The binder covered a largely nonpolar patch on a hemerythrin-like domain-containing protein from Alphaproteobacteria. The patch ran along a helix bearing lysine, leucine and isoleucine side chains, through a methionine-proline-glycine loop, and onto the next helix.

Target sequence: MTENVPIHDLAELTRFIETRYHAHHREQLPPLVDLAEKVETVHFGDKDVPEGLSDLLRRIIGEMEAHMKKEELILFPAIRIGGMPGIENPIAVMRADHDDHVQEVAEIRRLTHDLALPDGACRTWAVLYAGLAEFISDLEEHIRLENDVLFPQFETQGARHV

Starting binder, 68 residues: MSRRARRLRRALASGGGRGDSAEFWSRLLEELDEALANGFSPEELRELAEWLMTEMAEFARARRRRRR

Here is the predicted structure of the unmutated complex.
């Protein structure tokens, strides 16, 4: 599905990110924890079981919530009023959080052997890996919009006039 | 406004004097992290957020006055 991303209105872009990605991630992740717990329990001892995945996803929920709240309550409001002195400082913190999220995605892929569904995997396992693929794809686009479209507009001397 | 949110507002207000931009922003982010770690309710976070917008506006206004 092609989405109409409002890249030409930064205030509208922050609201789009909040509704399309922040709110969506909050809905995506808890069911994935439940599915991961079921797969780990039901298939305990199977060599392909993504052991530790449910614990990783719980940690991601907490870290994502803290990250998204900083954007929603501090950074995006400052962006919507046209920026503020020193705004590059909280932007740098958000970029560092994104680096951590990238490392967490790498760990998901490690535990799941790059989302490779085992032969004969049950429906719960298949739904889990499909949901993880969707979450990872959404998160990667979420980070791209912030890192490559939104944040450069507010970094010191960072707007390259082309 | 909850007692925790009022205490946080007072802490930020007392440190709201002169300071560089990096220190201001670091303090705001740290206070939000603290609130989240202490389990602030959605209502408490909303109240905190409204107050944070006030602090940001005051900070920006003070910086403009220095630039003449």
């Amino acid at each position: 599905m092609t989405e109409n991303v409002p890249i030409h209105d930064l205030a509208e872009l922050t609201r789009f990110i909040e509704t399309r990605y922040h709110a969506h991630h909050r809905e995506q992740l808890p069911p994935l924890v439940d599915l991961a717990e079921k797969v780990e329990t039901v298939h305990f001892g199977d060599k392909d079981v993504p052991e530790g995945l449910s614990d990783l996803l719980r940690r991601i929920i907490g870290e994502m919530e803290a990250h998204m709240k900083k954007e929603e309550l501090i950074l995006f409001p400052a962006i919507r009023i046209g920026g503020m002195p020193g705004i590059e400082n909280p932007i740098a913190v958000m970029r560092a959080d994104h680096d951590d999220h990238v490392q967490e995605v790498a760990e998901i892929r490690r535990l799941t052997h790059d989302l490779a569904l085992p032969d004969g995997a049950c429906r719960t396992w298949a739904v889990l890996y499909a949901g993880l693929a969707e979450f990872i794809s959404d998160l990667e686009e979420h980070i791209r919009l912030e890192n490559d479209v939104l944040f450069p507009q507010f970094e010191t001397q960072g707007a390259r006039h082309v | 406004m909850s007692r925790r949110a009022r205490r946080l507002r007072r802490a930020l207000a007392s440190g709201g004097g002169r300071g560089d931009s990096a220190e201001f922003w670091s303090r705001l982010l740290e206070e939000l992290d603290e609130a989240l770690a202490n389990g602030f309710s959605p209502e408490e976070l909303r109240e905190l957020a409204e107050w944070l917008m006030t602090e940001m506006a005051e900070f920006a206004r003070a910086r403009r006055r220095r630039r003449r």

The binder met this surface with its second and third helices. All structures and effects on binding described here came from prediction, and are presumably fair estimates, but none was measured. Every swap was made in the binder, and each design was built on and compared with the current lead.

## Design 1

The first design was p.Ser2Thr + p.Ser21Pro + p.Glu31Asn + p.Met56Arg. Met56 lay against target Ile74 and Met84, Ser21 skimmed the target loop, and Ser2 and Glu31 had no lasting contact. The modelled interaction became much weaker. Pro21 reached target Pro85, while Arg56 kept Met84 but lost Ile74. A charge on nonpolar surface or a proline in helix 2 could each have been costly.

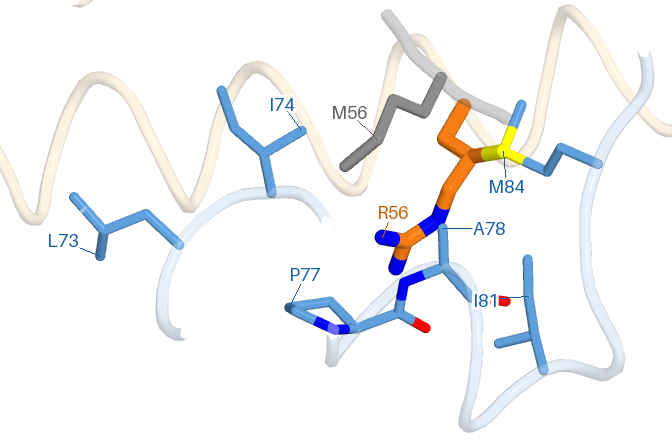
The p.Met56Arg swap near target Ile74 and Met84, with the old side chain gray, the new one orange and target residues blue. Each close-up shows one of several predicted models, with close polar atoms joined by dashes; the discussion ignores those that don't recur across predictions.

## Design 2

In p.Met53Gln, the outgoing helix 3 methionine rested on target Pro77. The swap was predicted to stabilize the complex, and this design became the current lead. Gln53 touched the same proline, so contacts did not explain the gain. An amide may have suited a partly exposed position.

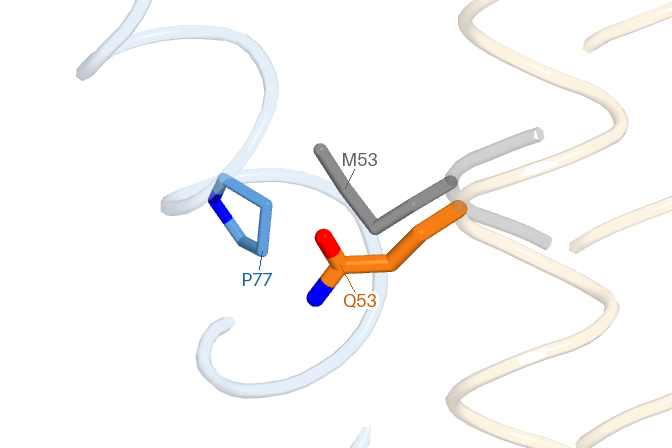
The p.Met53Gln swap beside target Pro77.

## Design 3

Next came p.Leu32Tyr + p.Leu45Glu + p.Leu52Asp + p.Phe59His. Leu32 spanned target Lys69, Lys70, Leu73 and Ile74; Leu45 grazed Lys69, Leu52 met Ile74, and Phe59 covered Met84 and Pro85. Considerable destabilization was predicted. Glu45 formed a salt bridge with target Lys69, but Tyr32 lost both lysines, Asp52 left the interface and His59 only brushed Pro85. The lost nonpolar packing probably outweighed the ion pair.

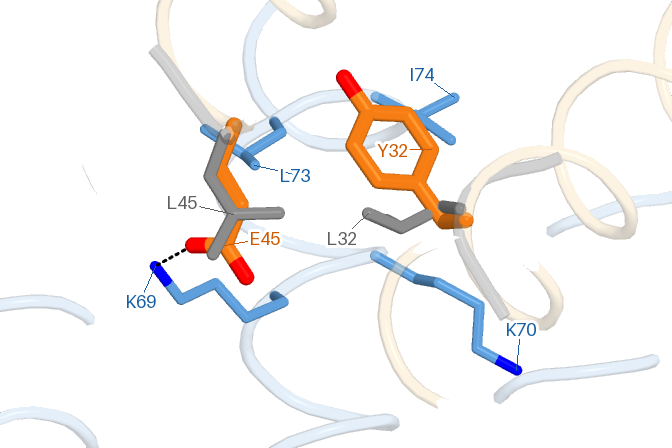
The p.Leu32Tyr and p.Leu45Glu swaps with target Lys69, Lys70, Leu73 and Ile74.

## Design 4

The swaps p.Leu52Phe + p.Gln53Glu + p.Met56Arg + p.Arg61Glu all fell in helix 3. Leu52 touched target Ile74, Gln53 touched Pro77, and Met56 bridged Ile74 and Met84; Arg61 had no steady partner. The modelled interaction got weaker. Phe52 retained target Ile74, Glu53 let go of Pro77, and Arg56 shifted toward Pro77 and Ile81. Binder Leu32 and Met56's replacement both lost Ile74, which may have mattered.

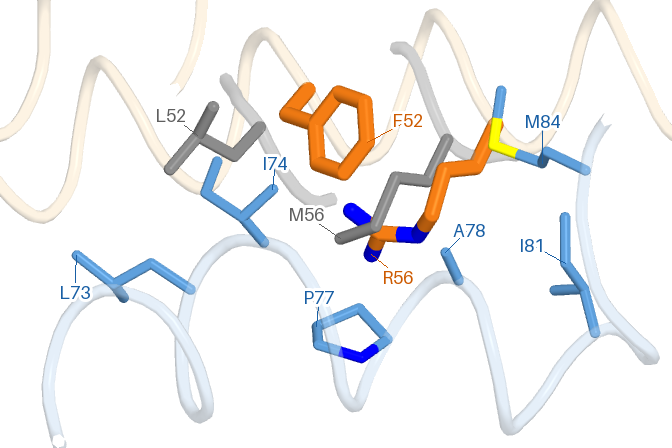
The p.Met56Arg and p.Leu52Phe swaps near target Ile74, Pro77 and Met84, with the old binder overlaid on the new pose.

## Design 5

On its own, p.Leu52Tyr replaced a leucine that sat against target Ile74. This was predicted to destabilize the complex greatly. Tyr52 spread across target Leu73, Ile74 and Pro77, while binder Leu32 lost target Lys69. The bulky ring may have pushed neighbouring side chains out of position.

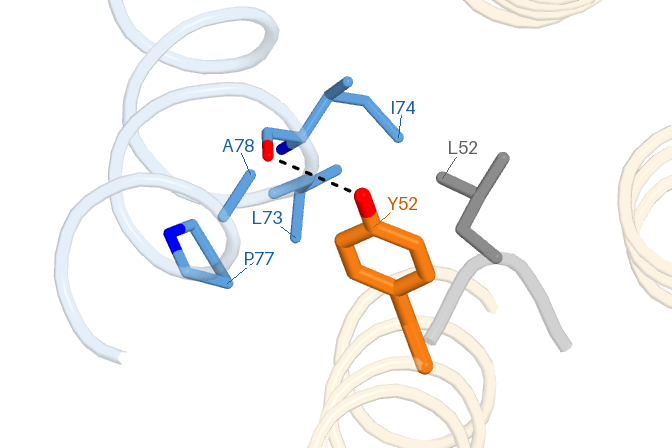
The p.Leu52Tyr swap among target Leu73, Ile74, Pro77 and Ala78.

## Design 6

This design combined p.Ala22Asn + p.Leu28Val + p.Gln53Leu + p.Phe59Leu. Ala22 and Leu28 lightly touched target Asn89 and Ile74, respectively; Gln53 met Pro77, and Phe59 met Met84 and Pro85. The modelled interaction weakened sharply. Asn22 hydrogen-bonded to target Asn89, Val28 met Ile74 and Leu53 kept Pro77, but Leu59 merely grazed Met84. Reduced cover of the loop was one plausible cause.

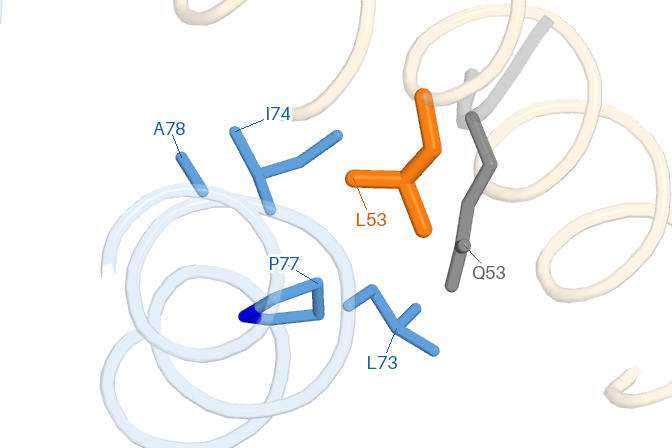
The p.Gln53Leu swap near target Leu73, Ile74, Pro77 and Ala78.

## Design 7

The swap p.Ala49Leu enlarged a helix 3 residue facing target Leu73. A large loss of complex stability was predicted. Leu49 still touched that leucine, but binder Trp25 lost its hydrogen bond to the target Gly86 backbone and binder Leu32 lost target Lys69. Extra bulk at a close approach between helices probably shifted the whole binder.

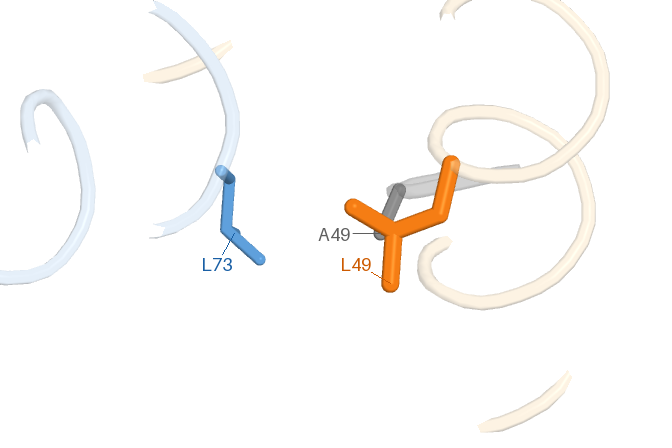
The p.Ala49Leu swap opposite target Leu73.

## Design 8

Helix 3 received p.Leu45His + p.Met56Leu + p.Phe59Trp + p.Ala60Met. Leu45 and Ala60 skimmed target Lys69 and Met84, respectively; Met56 lay on Ile74 and Met84, and Phe59 on Met84 and Pro85. The modelled interaction was far weaker. His45 settled on target Lys69, Leu56 reached Pro77 and Ala78, and Met60 reached Ile81. However, Leu56 lost Ile74 and Trp59 lost Pro85, suggesting that the new contacts were poor substitutes.

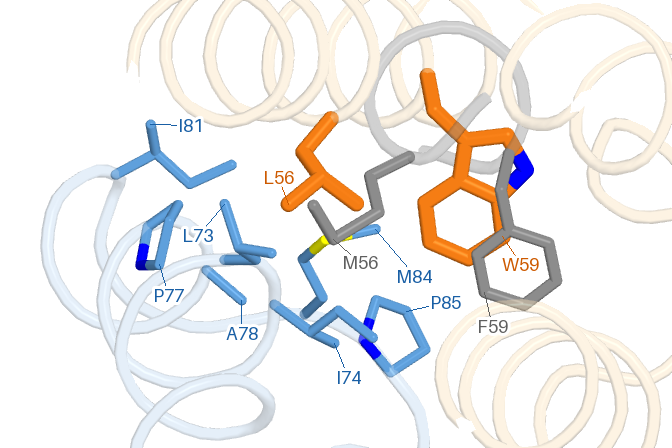
The p.Met56Leu and p.Phe59Trp swaps near target Ile74, Pro77, Met84 and Pro85.

## Design 9

In p.Ala5Leu + p.Leu52Tyr + p.Met56Arg + p.Arg63Gln, Ala5 had no stable target contact. Leu52 and Met56 shared target Ile74, Met56 also met Met84, and Arg63 rested on Pro85. The set was predicted to destabilize the complex severely. Tyr52 hydrogen-bonded to the target Ile74 backbone, Arg56 again left Ile74, and Gln63 kept Pro85. The tyrosine alone had been enough for a large predicted loss.

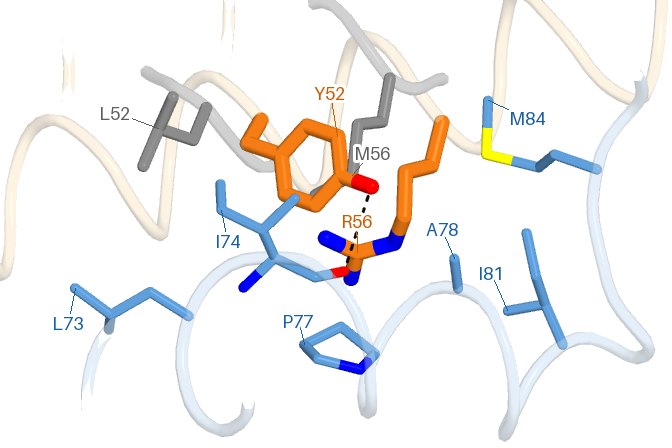
The p.Met56Arg and p.Leu52Tyr swaps near target Leu73, Ile74, Ile81 and Met84.

## Design 10

With p.Ser21Trp, a large ring replaced a serine that only brushed target Pro85, Gly86 and Asn89. The modelled interaction weakened. Trp21 lay on target Met84 and Pro85, but binder Leu29 and Leu52 both lost target Ile74. Bulk at this edge may have tilted the binder away from the centre of the patch.

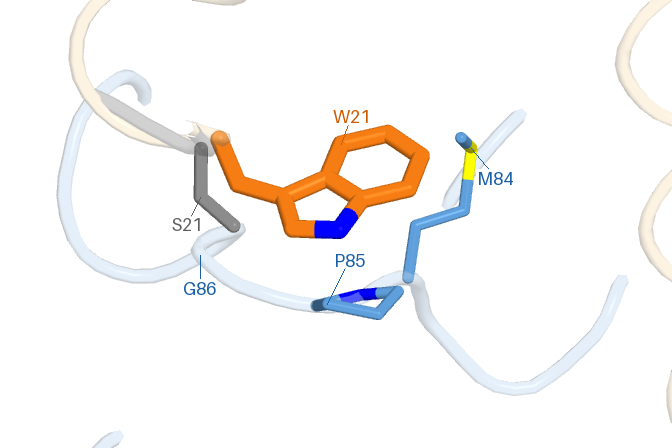
The p.Ser21Trp swap beside target Met84, Pro85 and Gly86.

## Design 11

The swap p.Leu45Glu, now made alone, replaced a leucine in marginal contact with target Lys69. It was predicted to destabilize the complex. Glu45 formed a salt bridge with that lysine and touched Leu73, while binder Leu32 lost target Lys69 and binder Ala49 lost target Leu73. An exposed ion pair competes with water, and this one apparently did not repay the disturbed packing.

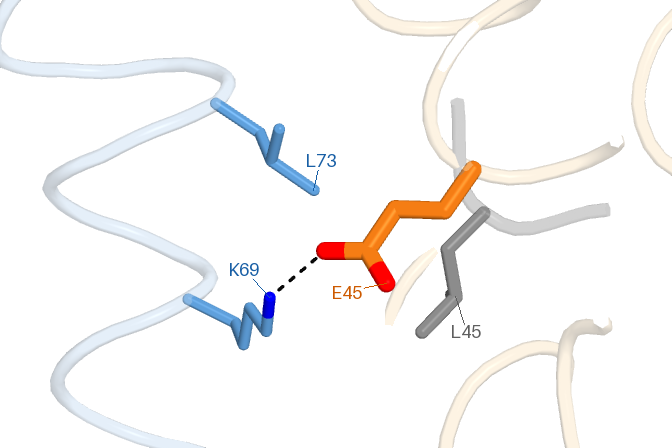
The p.Leu45Glu swap with target Lys69 and Leu73.

## Design 12

This design carried p.Ser21Asn + p.Ala49Asp + p.Leu52Phe + p.Ala60Leu. Ser21 and Ala60 skirted the target loop, Ala49 faced target Leu73, and Leu52 faced Ile74. A much weaker modelled interaction resulted. Asn21 met target Pro85, Phe52 added Leu73, and Leu60 reached Ala78, Ile81 and Met84. Asp49 placed a charge against target Leu73, a likely penalty, though the swaps could not be separated.

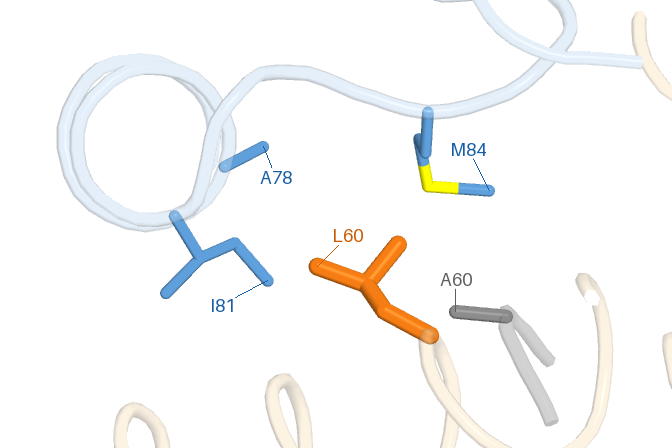
The p.Ala60Leu swap near target Ala78, Ile81 and Met84.

## Design 13

The swaps were p.Trp25Ser + p.Leu29Met + p.Asp33Glu + p.Ala60Met. Trp25 nestled among target Ile74, Met84, Gly86, Ile87, Asn89 and Pro90, hydrogen-bonding to the Pro85 and Gly86 backbone. Leu29 touched target Lys70, Ile74, Pro90 and Val93, Asp33 paired with Lys70, and Ala60 grazed Met84.

The complex was predicted to be strongly destabilized. Glu33 preserved the salt bridge, Met29 traded target Val93 for Met94, and Met60 met the loop. Ser25 lost target Ile74, Ile87, Asn89 and the bond to Gly86, so the space vacated by the indole ring was the likeliest problem.

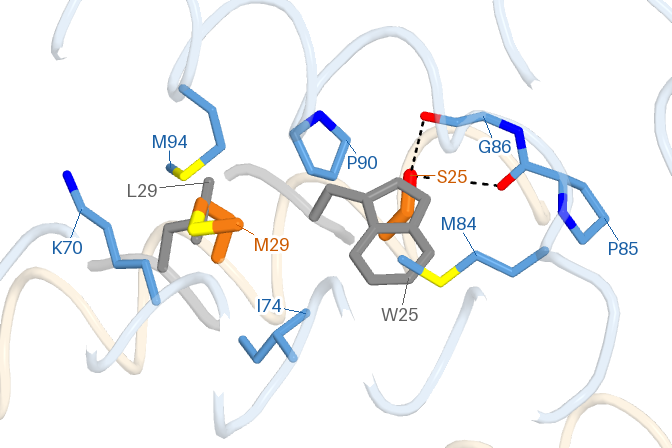
The p.Trp25Ser and p.Leu29Met swaps near target Ile74, Gly86, Pro90 and Met94.

## Design 14

In p.Trp25Gln + p.Asp33Tyr + p.Phe59Tyr + p.Arg63Leu, the outgoing Trp25 sat between target Ile74 and the loop. Asp33 paired with target Lys70, while Phe59 and Arg63 shared Pro85. The modelled interaction was drastically weaker. The binder could not be placed reliably, leaving new contacts unknown. Removing both the indole and the salt bridge may have been responsible.

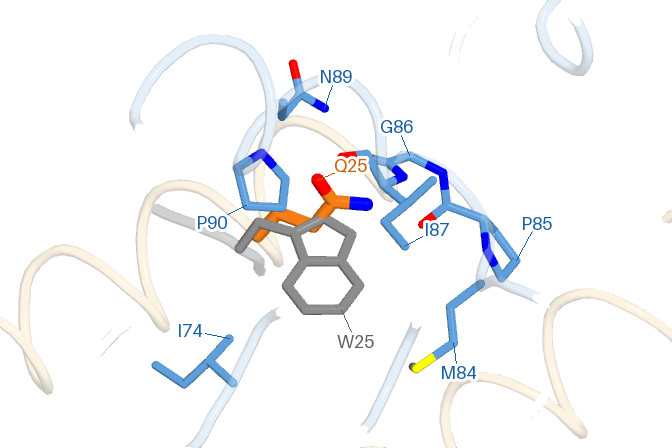
The p.Trp25Gln variant overlaid on the earlier pose, near target Ile74, Met84 and Pro90.

## Design 15

Next was p.Trp25Val + p.Leu36Gln + p.Ala49Phe + p.Gln53Trp. Besides Trp25 at the target loop, this changed Leu36 on target Ala66 and Lys69, Ala49 on Leu73, and Gln53 on Pro77. Severe destabilization was predicted, with no trustworthy binding arrangement. Valine lacks the indole's reach and hydrogen-bond donor, and Phe49 may have crowded the target helix.

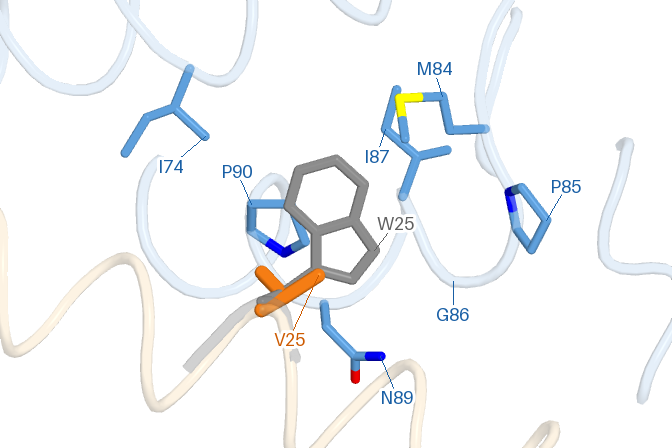
The p.Trp25Val variant superposed on the earlier pose, near target Ile74, Gly86 and Pro90.

## Design 16

The design p.Ala22Gly + p.Leu29Thr + p.Leu32Tyr + p.Met56Ser altered Leu29, Leu32 and Met56, which all bordered target Ile74, and Ala22, which brushed Asn89. The modelled interaction got far weaker, and the binder's position was too uncertain to assign contacts. Smaller polar residues probably thinned the nonpolar core, while glycine may have loosened helix 2.

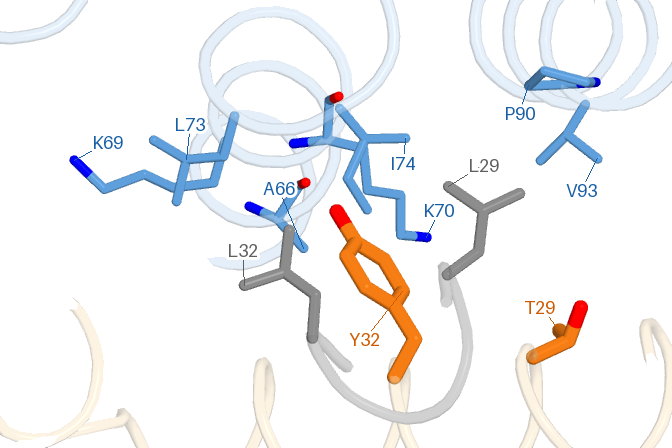
The p.Leu32Tyr and p.Leu29Thr swaps laid onto the earlier pose, near target Lys70, Ile74 and Val93.

## Design 17

Alone, p.Phe59Arg replaced the ring lying on target Met84 and Pro85. It was predicted to destabilize the complex substantially. Arg59 kept Met84 but lost Pro85, and binder Leu29 slipped off target Ile74. Aromatic faces pack well against proline, which a flexible, charged chain presumably could not reproduce.

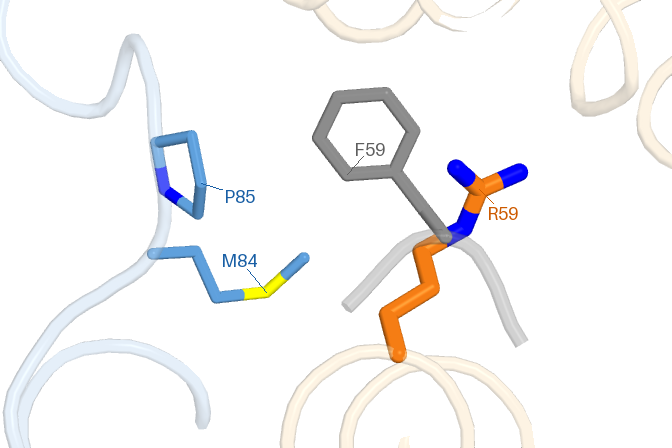
The p.Phe59Arg swap beside target Met84 and Pro85.

## Design 18

This design introduced p.Ser21Ala + p.Ser26Ala + p.Leu29Phe + p.Trp51His. Leu29 touched target Lys70, Ile74, Pro90 and Val93, Ser21 skimmed the loop, and Ser26 and Trp51 had no steady partners. The modelled interaction got stronger, making this the current lead.

Phe29 kept the leucine's partners and added target Met94, while the other swaps left their contacts unchanged. The ring may have filled the space between the target helices better, and the alanines may have steadied binder helix 2, but no swap was isolated. Binder Trp25 lost target Asn89, as in many weaker designs, so that contact seemed dispensable.

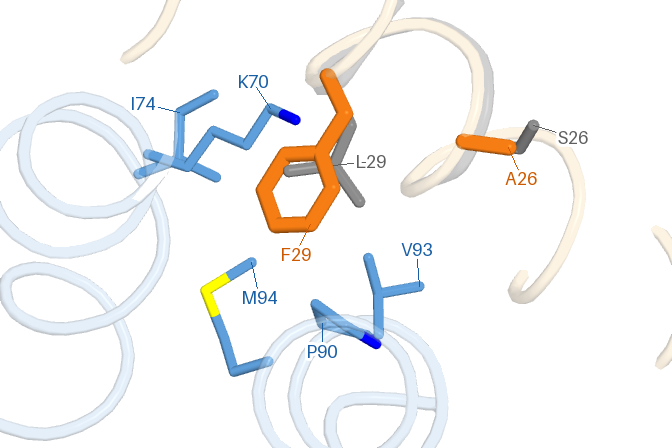
The p.Leu29Phe and p.Ser26Ala swaps with target Lys70, Ile74, Pro90, Val93 and Met94.

## Design 19

The swaps p.Phe29Leu + p.Met56Phe + p.Phe59Met + p.Arg67Met followed. Phe29 reached from target Lys70 to Met94, Met56 touched Ile74 and Met84, Phe59 touched Pro85, and binder Arg67 had no lasting contact. The complex was predicted to be much less stable. Leu29 lost target Met94, Met59 traded Pro85 for Met84, and Phe56 spread onto Pro77, Ala78 and Ile81. Binder Leu32, Ala49 and Leu52 each lost a partner on the target helix, suggesting a displaced binder.

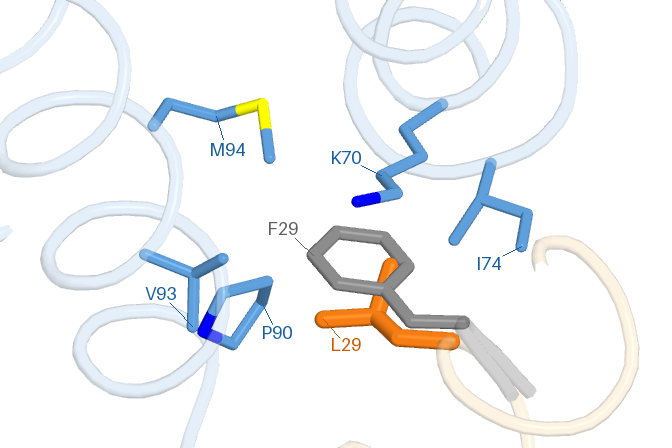
The p.Phe29Leu swap near target Ile74, Pro90, Val93 and Met94.

## The resulting binder

Design 18 was the best overall, carrying p.Ser21Ala + p.Ser26Ala + p.Leu29Phe + p.Trp51His + p.Met53Gln. Its modelled interaction was far stronger than that of the starting binder, and its interface was confidently predicted.

Final sequence: MSRRARRLRRALASGGGRGDAAEFWARLFEELDEALANGFSPEELRELAEHLQTEMAEFARARRRRRR

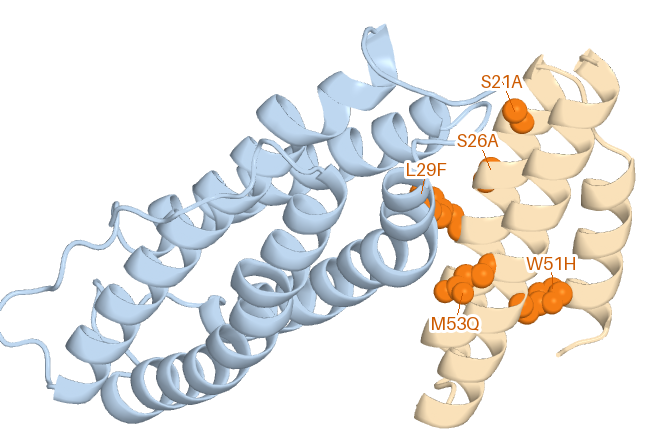
The whole final complex, with the target pale blue, the binder pale orange and side chains differing from the start as orange spheres.

## What this target wanted

The predictions favored a nonpolar core around target Ile74, formed by binder Trp25, Leu28, Phe29, Leu32, Leu52 and Met56. Trp25 combined a broad ring with hydrogen bonds to the target loop backbone, and Phe29 extended toward target Met94, although both positions were only varied alongside others. Around this core, the favored binder had Asp33 paired with target Lys70, Leu36 on Ala66 and Lys69, and Phe59 and Arg63 on Pro85.

Single swaps supported a small residue at binder position 21, alanine at 49, leucine over tyrosine at 52, glutamine over methionine at 53, and phenylalanine over arginine at 59. The predictions disfavored bulk at 21, 49 and 52, glutamate at 45, and every combination that replaced Trp25 or Met56. New contacts at the rim generally did not improve predicted binding when they came at the expense of packing on target Lys69, Leu73 and Ile74.